The residue that stands out at this site is an arginine on a helix just past a proline-containing loop, with more arginines and a histidine nearby. The target is a zinc finger CGNR domain-containing protein from Actinomycetes, and the binder is a 64-residue minibinder. All structures and outcomes here come from computational prediction, not from measurement.

Target sequence: MTTPTDPALEFPFLGGRPCLDFVATLGKRHATPVERIPDPAALARWITEAGLAAGDGPVPVAVRNLAEARSLREAVHRVLRAAMARREPEEADVALVNEVAARPDLAPQLGPRHWTARHPARAALATVARDAVLLVGGPLLERVKECGNPDCSLLFLDDSQARRRRWCSMERCGNLAKVAGYRSRNRAAAAP

Starting binder: GILKKIEKIQDSIEDAIYAIDLALIAIDENSKKGKKAKKELRKIKKELFEAWQKLDKIYEKLAQ

Backbone model:
């Protein structure tokens, strides 16, 4: 099992929901985007790291599964953005999300194997699409926010008590913003 | 066409892998026969996955 050598290709898993972690596989959407699932092996790794792998061995991910995953990811992202802005999402995007969500998903199991599925890659995508339907159509949509770092673009579920979380995490983006703010204030204060 | 036929073969291999996973759960690993059967089934599963990967490469080449 190979880990990516480029840290930018590591999966952040900071969204708090499977569908949010899935859309995060395209990073830095407001800048030069980072494709974190460039090939079927990367998608198999994401499915495993997301805790969505059925069976004990490598998840079989075909090139056609990757193509569908990328289409689904962008449809989920557009539906989420539209819903967050209280706009109607595109009919084609809703249709794709609904179609995938209606497929056989991961079947939960008691015991050491948490999931079973005949077609593990398709089932993982169905599970992610179902999570997107439940999030967008449910009361938690109002807690979905975009990270306050303009270079980040991650969407996350704000589960904090005050509902005032600004960053995908303090470790990733919150501390960078605080350090940048401190340096900017010091530079301005030092100016004549 | 041919891409649909390759897809169907890959789906059949996934069904076989699924059946092997069910057998691995059911086999008594505390017996000598059970331990040997599990080892052999895991080897077959690996060979099926390797064949599946070769089919995916053929699919990719034909789809471009």
């Amino acid at each position: 099992m190979t880990t990516p050598t480029d840290p930018a290709l590591e999966f952040p898993f900071l969204g708090g929901r499977p569908c949010l972690d899935f859309v995060a596989t395209l990073g830095k959407r407001h800048a030069t985007p980072v494709e974190r699932i460039p090939d079927p092996a990367a998608l198999a790794r994401w499915i495993t790291e997301a805790g969505l792998a059925a069976g004990d061995g490598p998840v079989p991910v075909a090139v056609r599964n990757l193509a569908e995953a990328r289409s689904l990811r962008e449809a989920v992202h557009r539906v989420l953005r539209a819903a967050m802005a209280r706009r109607e999402p595109e009919e084609a995007d809703v249709a794709l999300v609904n179609e995938v969500a209606a497929r056989p998903d991961l079947a939960p199991q008691l015991g050491p194997r948490h999931w079973t599925a005949r077609h593990p890659a398709r089932a993982a995508l169905a599970t992610v699409a179902r999570d997107a339907v439940l999030l967008v159509g449910g009361p938690l949509l109002e807690r979905v926010k975009e990270c306050g770092n303009p270079d980040c673009s991650l969407l996350f579920l704000d589960d904090s008590q005050a509902r005032r979380r600004r960053w995908c995490s303090m470790e990733r983006c919150g501390n960078l913003a605080k350090v940048a703010g401190y340096r900017s204030r010091n530079r301005a204060a030092a100016a004549p | 066409g041919i891409l649909k036929k390759i897809e169907k073969i890959q789906d059949s291999i996934e069904d076989a892998i699924y059946a092997i996973d069910l057998a691995l759960i059911a086999i008594d690993e505390n017996s000598k026969k059970g331990k040997k059967a599990k080892k052999e089934l895991r080897k077959i599963k690996k060979e099926l996955f390797e064949a599946w990967q070769k089919l995916d490469k053929i699919y990719e080449k034909l789809a471009q």

That arginine is the target's R64, and binder helix 1 meets it with E7, Q10 and D11. Further along, binder E14, D15, Y18 and I25 face target H119, R118, A117 and R113. Helix 2 lays F49, W52, D56, Y59 and E60 along the target stretch from P58 to R64. Each design is compared with the best so far, which I'll call the working design, and every change is to the binder.

The first design is D11M, and predicted binding holds. The aspartate on helix 1 forms salt bridges with target R64 and R122, while methionine only rests against H119 and R122. Binder E14 picks up a salt bridge to R64 and D15 a hydrogen bond to H119, so neighboring acids may be covering the loss. With nothing gained, D11 stays.

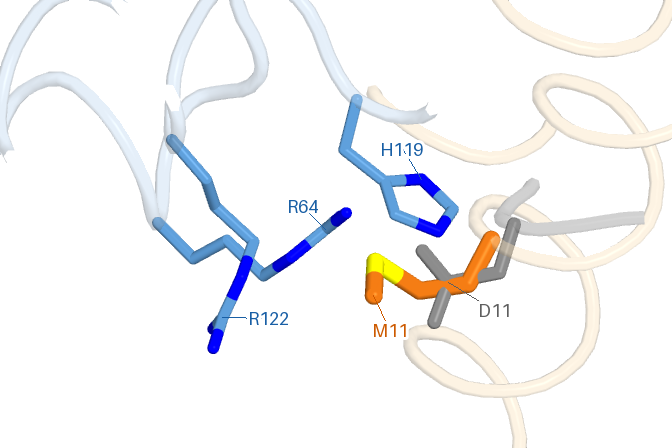
D11M beside target R64, H119 and R122, with the old side chain in gray, the new one in orange and target residues in blue. Dashes in these pictures mark polar contacts in a single prediction; some don't hold up in repeat predictions, and the text doesn't count them.

Binding-wise, the F49R/W52L variant is predicted to be impaired. On helix 2, F49 lies against target P58 and P60, and W52 covers P60, V61 and A62. Arginine trades the proline contacts for a hydrogen bond to the backbone of target D56, and leucine reaches only P60. Broad rings suit such a nonpolar surface, so lost coverage is the likely cost, though I can't divide it between the changes.

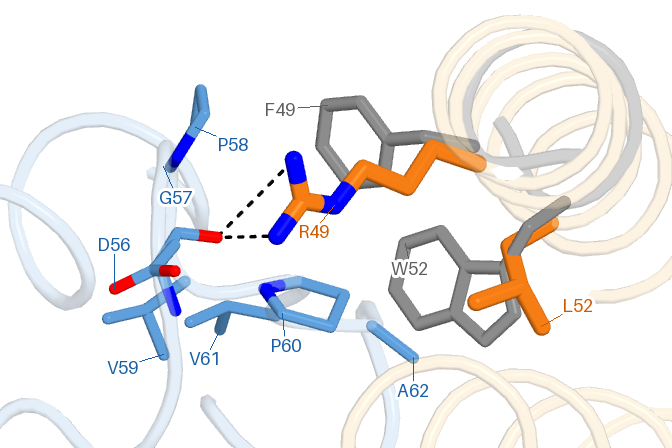
F49R/W52L along the target loop from D56 to A62.

If Q10V/D56A goes ahead, the working design is expected to be the better binder by far. Binder Q10 normally hydrogen-bonds to target R64, while binder D56, on helix 2, sits against A62 and V63 and hydrogen-bonds to the V63 backbone. Neither replacement side chain can make such bonds. The variant can't be placed reliably on the target, so there are no new contacts to read.

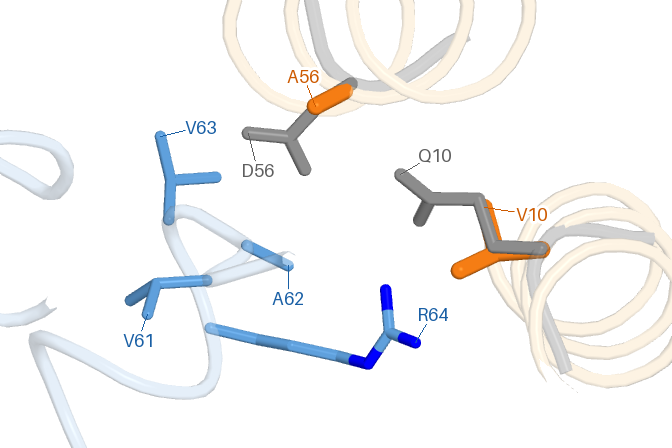
Q10V/D56A laid onto the earlier design's pose, near target V61, A62, V63 and R64.

With D56I alone, modelled binding worsens sharply. Again no trustworthy binding position emerges. Isoleucine might seem a natural partner for target A62 and V63, but it is bulky, branched and unable to accept a hydrogen bond from the backbone. This single change suggests that a small polar group matters here more than extra nonpolar surface.

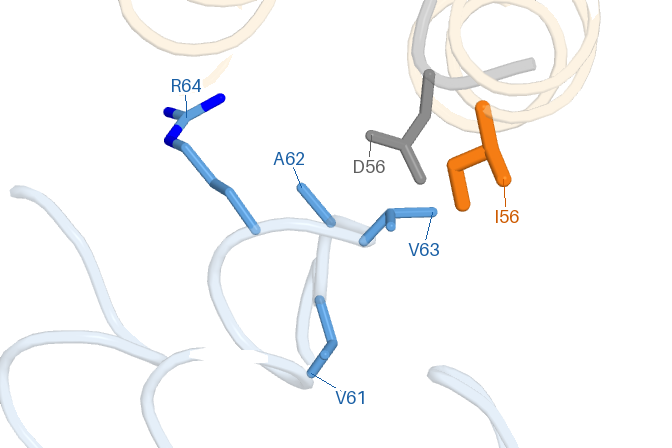
D56I near target V61, A62, V63 and R64.

For binding, the D11S/D56E variant comes out impaired in the prediction. Serine gives up the salt bridges to target R64 and R122 and only grazes H119. Glutamate keeps the hydrogen bond to the V63 backbone and the contact with A62, but no longer nestles against V63. Binder E7 also loses its salt bridge to R64, and Y59 its contact there. Since D11M was tolerated, I suspect the longer acid at 56, but serine's small size could matter too.

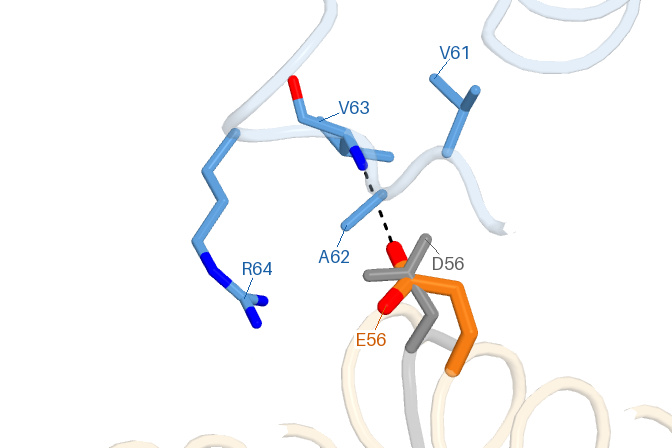
D56E near target V61, A62, V63 and R64.

Put in E14Q/D15E, and the working design should remain the better binder. On helix 1, E14 hydrogen-bonds to target H119, whereas glutamine merely brushes the surrounding residues. E15 keeps the aspartate's salt bridge to R118 and adds close contact with it. Meanwhile, the salt bridges from binder E7 to R64 and D11 to R122 disappear. Removing a negative charge from this arginine-rich patch is a plausible cause, though the pair doesn't isolate it.

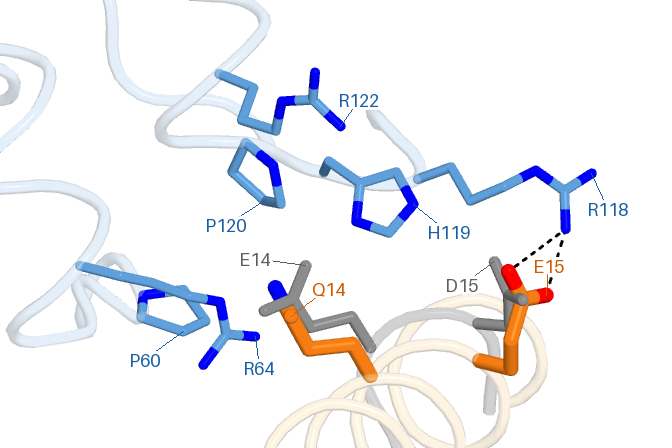
E14Q/D15E among target P60, R64, R118, H119, P120 and R122.

With L24I/I25D, predicted binding improves. Position 24, toward the far end of helix 1, hardly reaches target R113 with either side chain. I25 leans on that arginine, and aspartate keeps the contact while adding a salt bridge. Binder D21 also settles against R113. The added charge pairing probably outweighs the like charges now close together, binder D21 with target D56 and binder K45 with R113, although L24I may contribute. Both changes enter the working design.

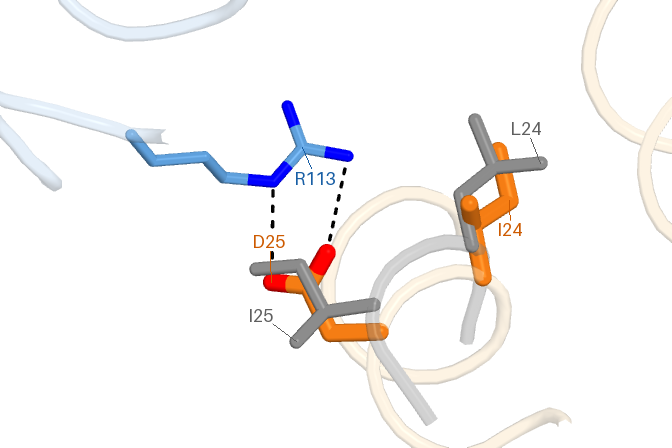
L24I/I25D beside target R113.

The D21R variant is computed to be an impaired binder. D21 sits uncomfortably near target D56, so reversing its charge could look attractive, but it also forms a salt bridge with R113. Arginine loses that bridge and only skims target A54 and D56, and binder D25 loses its close fit against R113. Pairing with R113 seems to be worth more than relieving the repulsion.

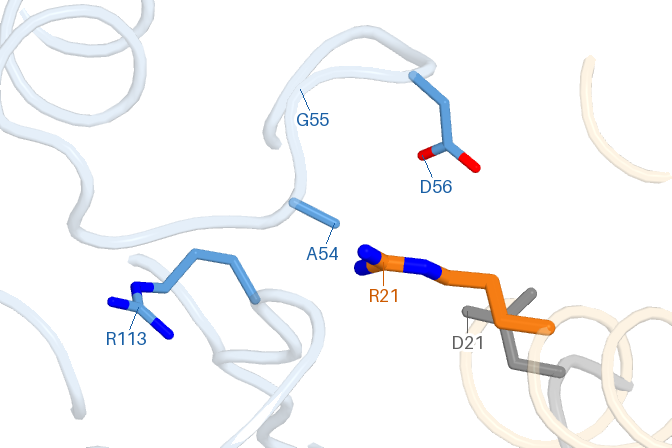
D21R near target A54, G55, D56 and R113.

If W52F goes ahead, the working design is predicted to be outperformed. Phenylalanine covers the same target residues as tryptophan: P60, V61 and A62. Elsewhere, binder E14 gains close contact with H119, and K45 hydrogen-bonds to the backbone of target D56. The local contacts don't explain the gain, but the smaller ring may let both helices seat better. W52F is carried forward.

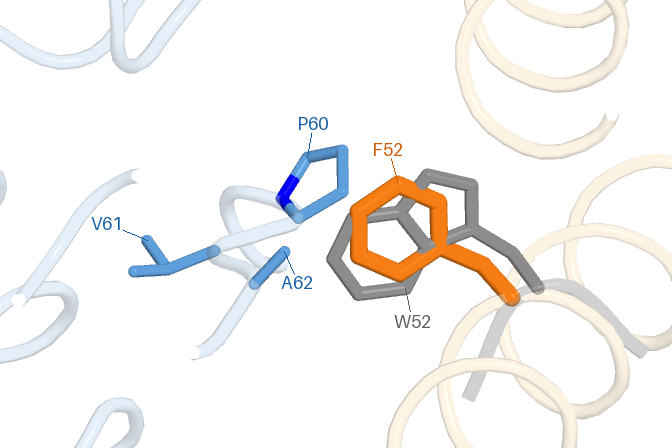
W52F against target P60, V61 and A62.

Binding with D21E/Y59T worsens in the model. Glutamate keeps the charge but leaves target R113, turning to G55 and the backbone of target D56. On helix 2, threonine has no lasting contact with the target where tyrosine rested on V63. Binder E14 also loses its hydrogen bond to H119, although E7 regains a salt bridge to R64. Either change could be responsible, since each abandons a partner.

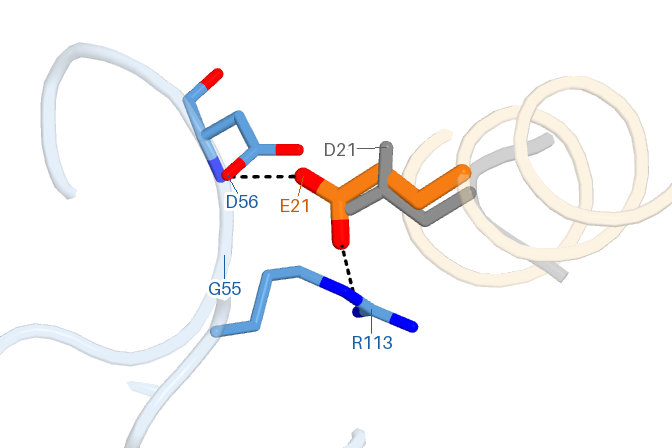
D21E near target G55, D56 and R113.

Binding-wise, expect the E7V/F49L variant to be impaired. Valine still touches target R64, and leucine still touches P58 and P60, so the direct contacts explain little. Binder R42 gains a salt bridge to target D56, while D11 loses its bridge to R122. The missing charge near R64 or a poorer fit on the prolines might be to blame.

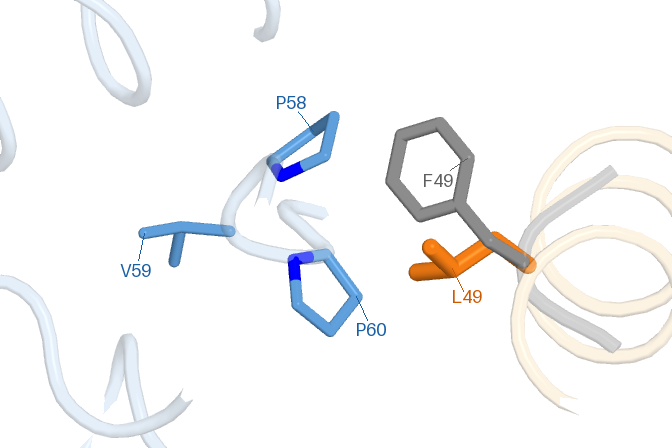
F49L against target P58, V59 and P60.

Going ahead with D15Y/D25K leaves the working design the better predicted binder. Tyrosine lies against target R118 but can't replace the aspartate's salt bridge. Lysine gives up R113 and makes only glancing contact with target Q109, and binder D21 loses its snug contact with R113 as well. Both changes remove an acid facing an arginine, and one substitutes a repelling charge, which likely explains the drop.

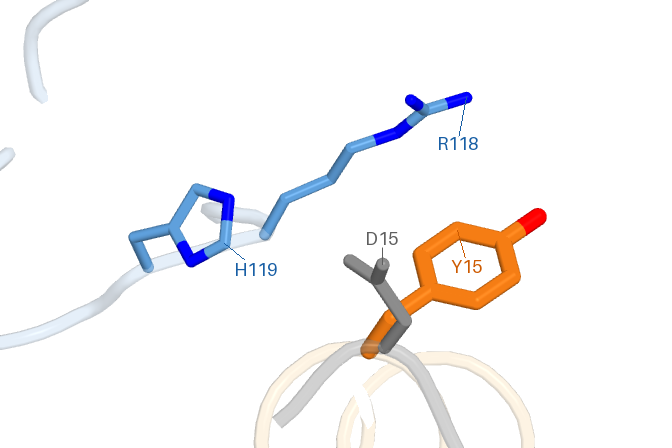
D15Y beside target R118 and H119.

With D15E/I17Q, modelled binding improves. The longer acid keeps the salt bridge to target R118, lies against both R118 and H119, and hydrogen-bonds to H119. Binder E14 gains a salt bridge to R122. Position 17, also on helix 1, goes from no consistent contact to a light touch on target P60. D15E was part of a losing pair with E14Q, so it may pay off only with E14 intact, or I17Q may be helping. Both changes join the working design.

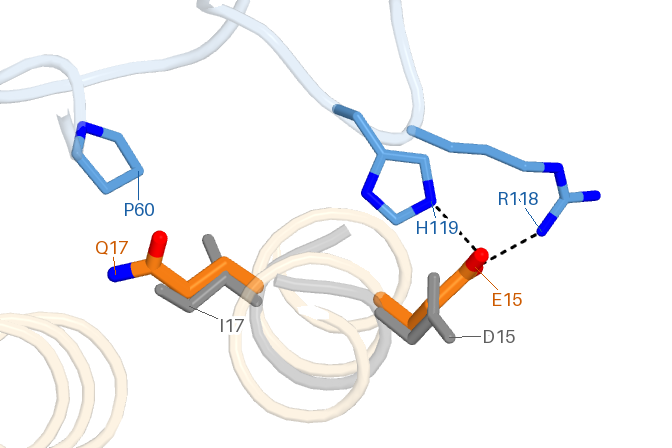
D15E/I17Q near target P60, R118 and H119.

As a binder, the F52V/E60M variant is predicted to be severely impaired. Valine scarcely reaches target P60 and loses V61 and A62, while methionine touches V63 just as glutamate did. Binder E14 shifts toward P60, giving up its close contact with H119 and its salt bridge to R122. The missing ring is the likelier cause, although the changes come together.

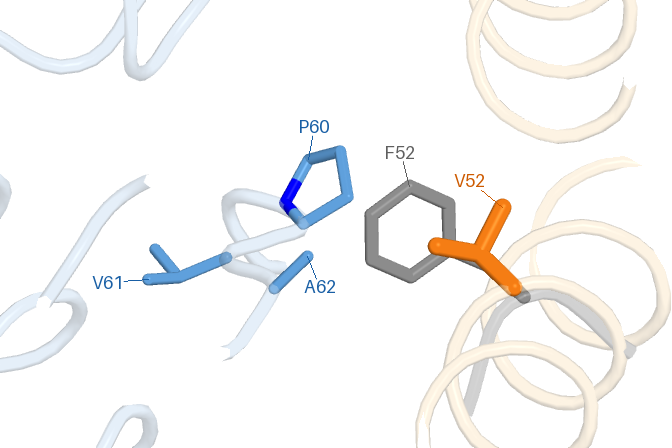
F52V near target P60, V61 and A62.

If E60K goes ahead, the working design is expected to be matched. Near the end of helix 2, lysine rests against target V63 as glutamate does. The contact presumably uses the carbon stem that both share, leaving the charge unimportant. The working design keeps E60.

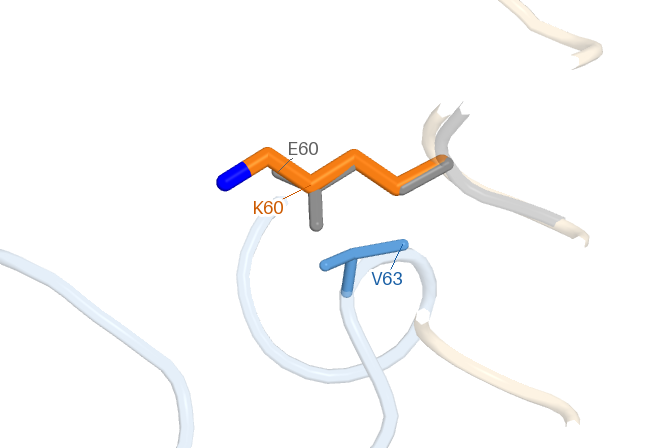
E60K beside target V63.

Binding with F52D worsens greatly in the prediction. Aspartate makes only faint contact with target P60 and none with V61 or A62, and binder E14 again loses its close fit against H119. A new hydrogen bond from binder D21 to the backbone of target D56 doesn't compensate. A short, charged side chain is a poor cover for this nonpolar patch, and here no second change shares the blame.

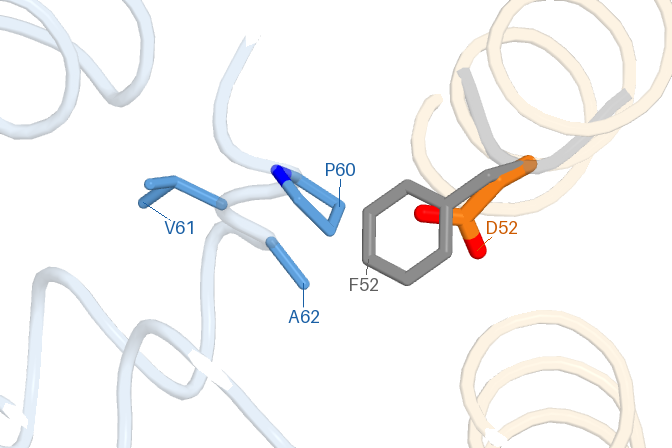
F52D near target P60, V61 and A62.

The best design overall carries D15E/I17Q/L24I/I25D/W52F. It is predicted to bind far better than the starting design, and its interface is modelled with confidence.

Final binder: GILKKIEKIQDSIEEAQYAIDLAIDAIDENSKKGKKAKKELRKIKKELFEAFQKLDKIYEKLAQ

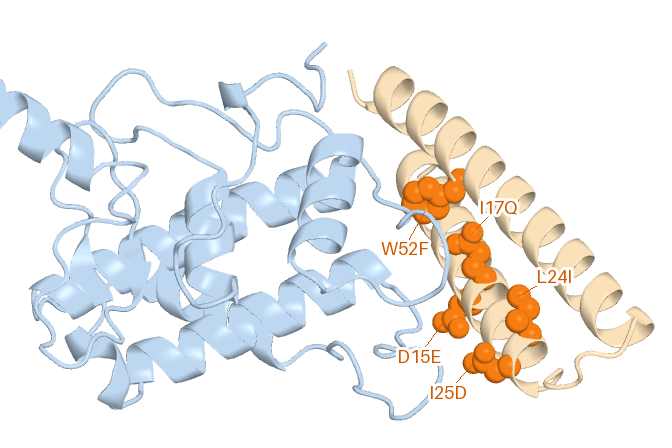
The whole final complex, with the target in pale blue, the binder in pale orange and the side chains that differ from the start as orange spheres.

For this target, the predictions favor an acidic face on helix 1. Binder D11, E14 and E15 serve target R64, R122, H119 and R118, while D21 and D25 pair with R113. E7 and Q10 add contacts at R64, and Y18 lies on A117 and R118, though none of these was tested alone. Position 11 tolerates methionine, but designs that remove the acid at 14, 15, 21 or 25 fare worse, mostly in paired changes. Avoid positive charges facing R113.

On helix 2, the predictions favor rings over the target's nonpolar loop and a short acid at its end. Position 52 does best with phenylalanine, ahead of tryptophan, and designs with smaller or charged side chains there lose ground. Binder D56, with its hydrogen bond to the V63 backbone, is the other position to protect, since no design replacing it keeps up. F49 over the prolines and Y59 against V63 look worth keeping on less direct evidence, while position 60 accepts either charge.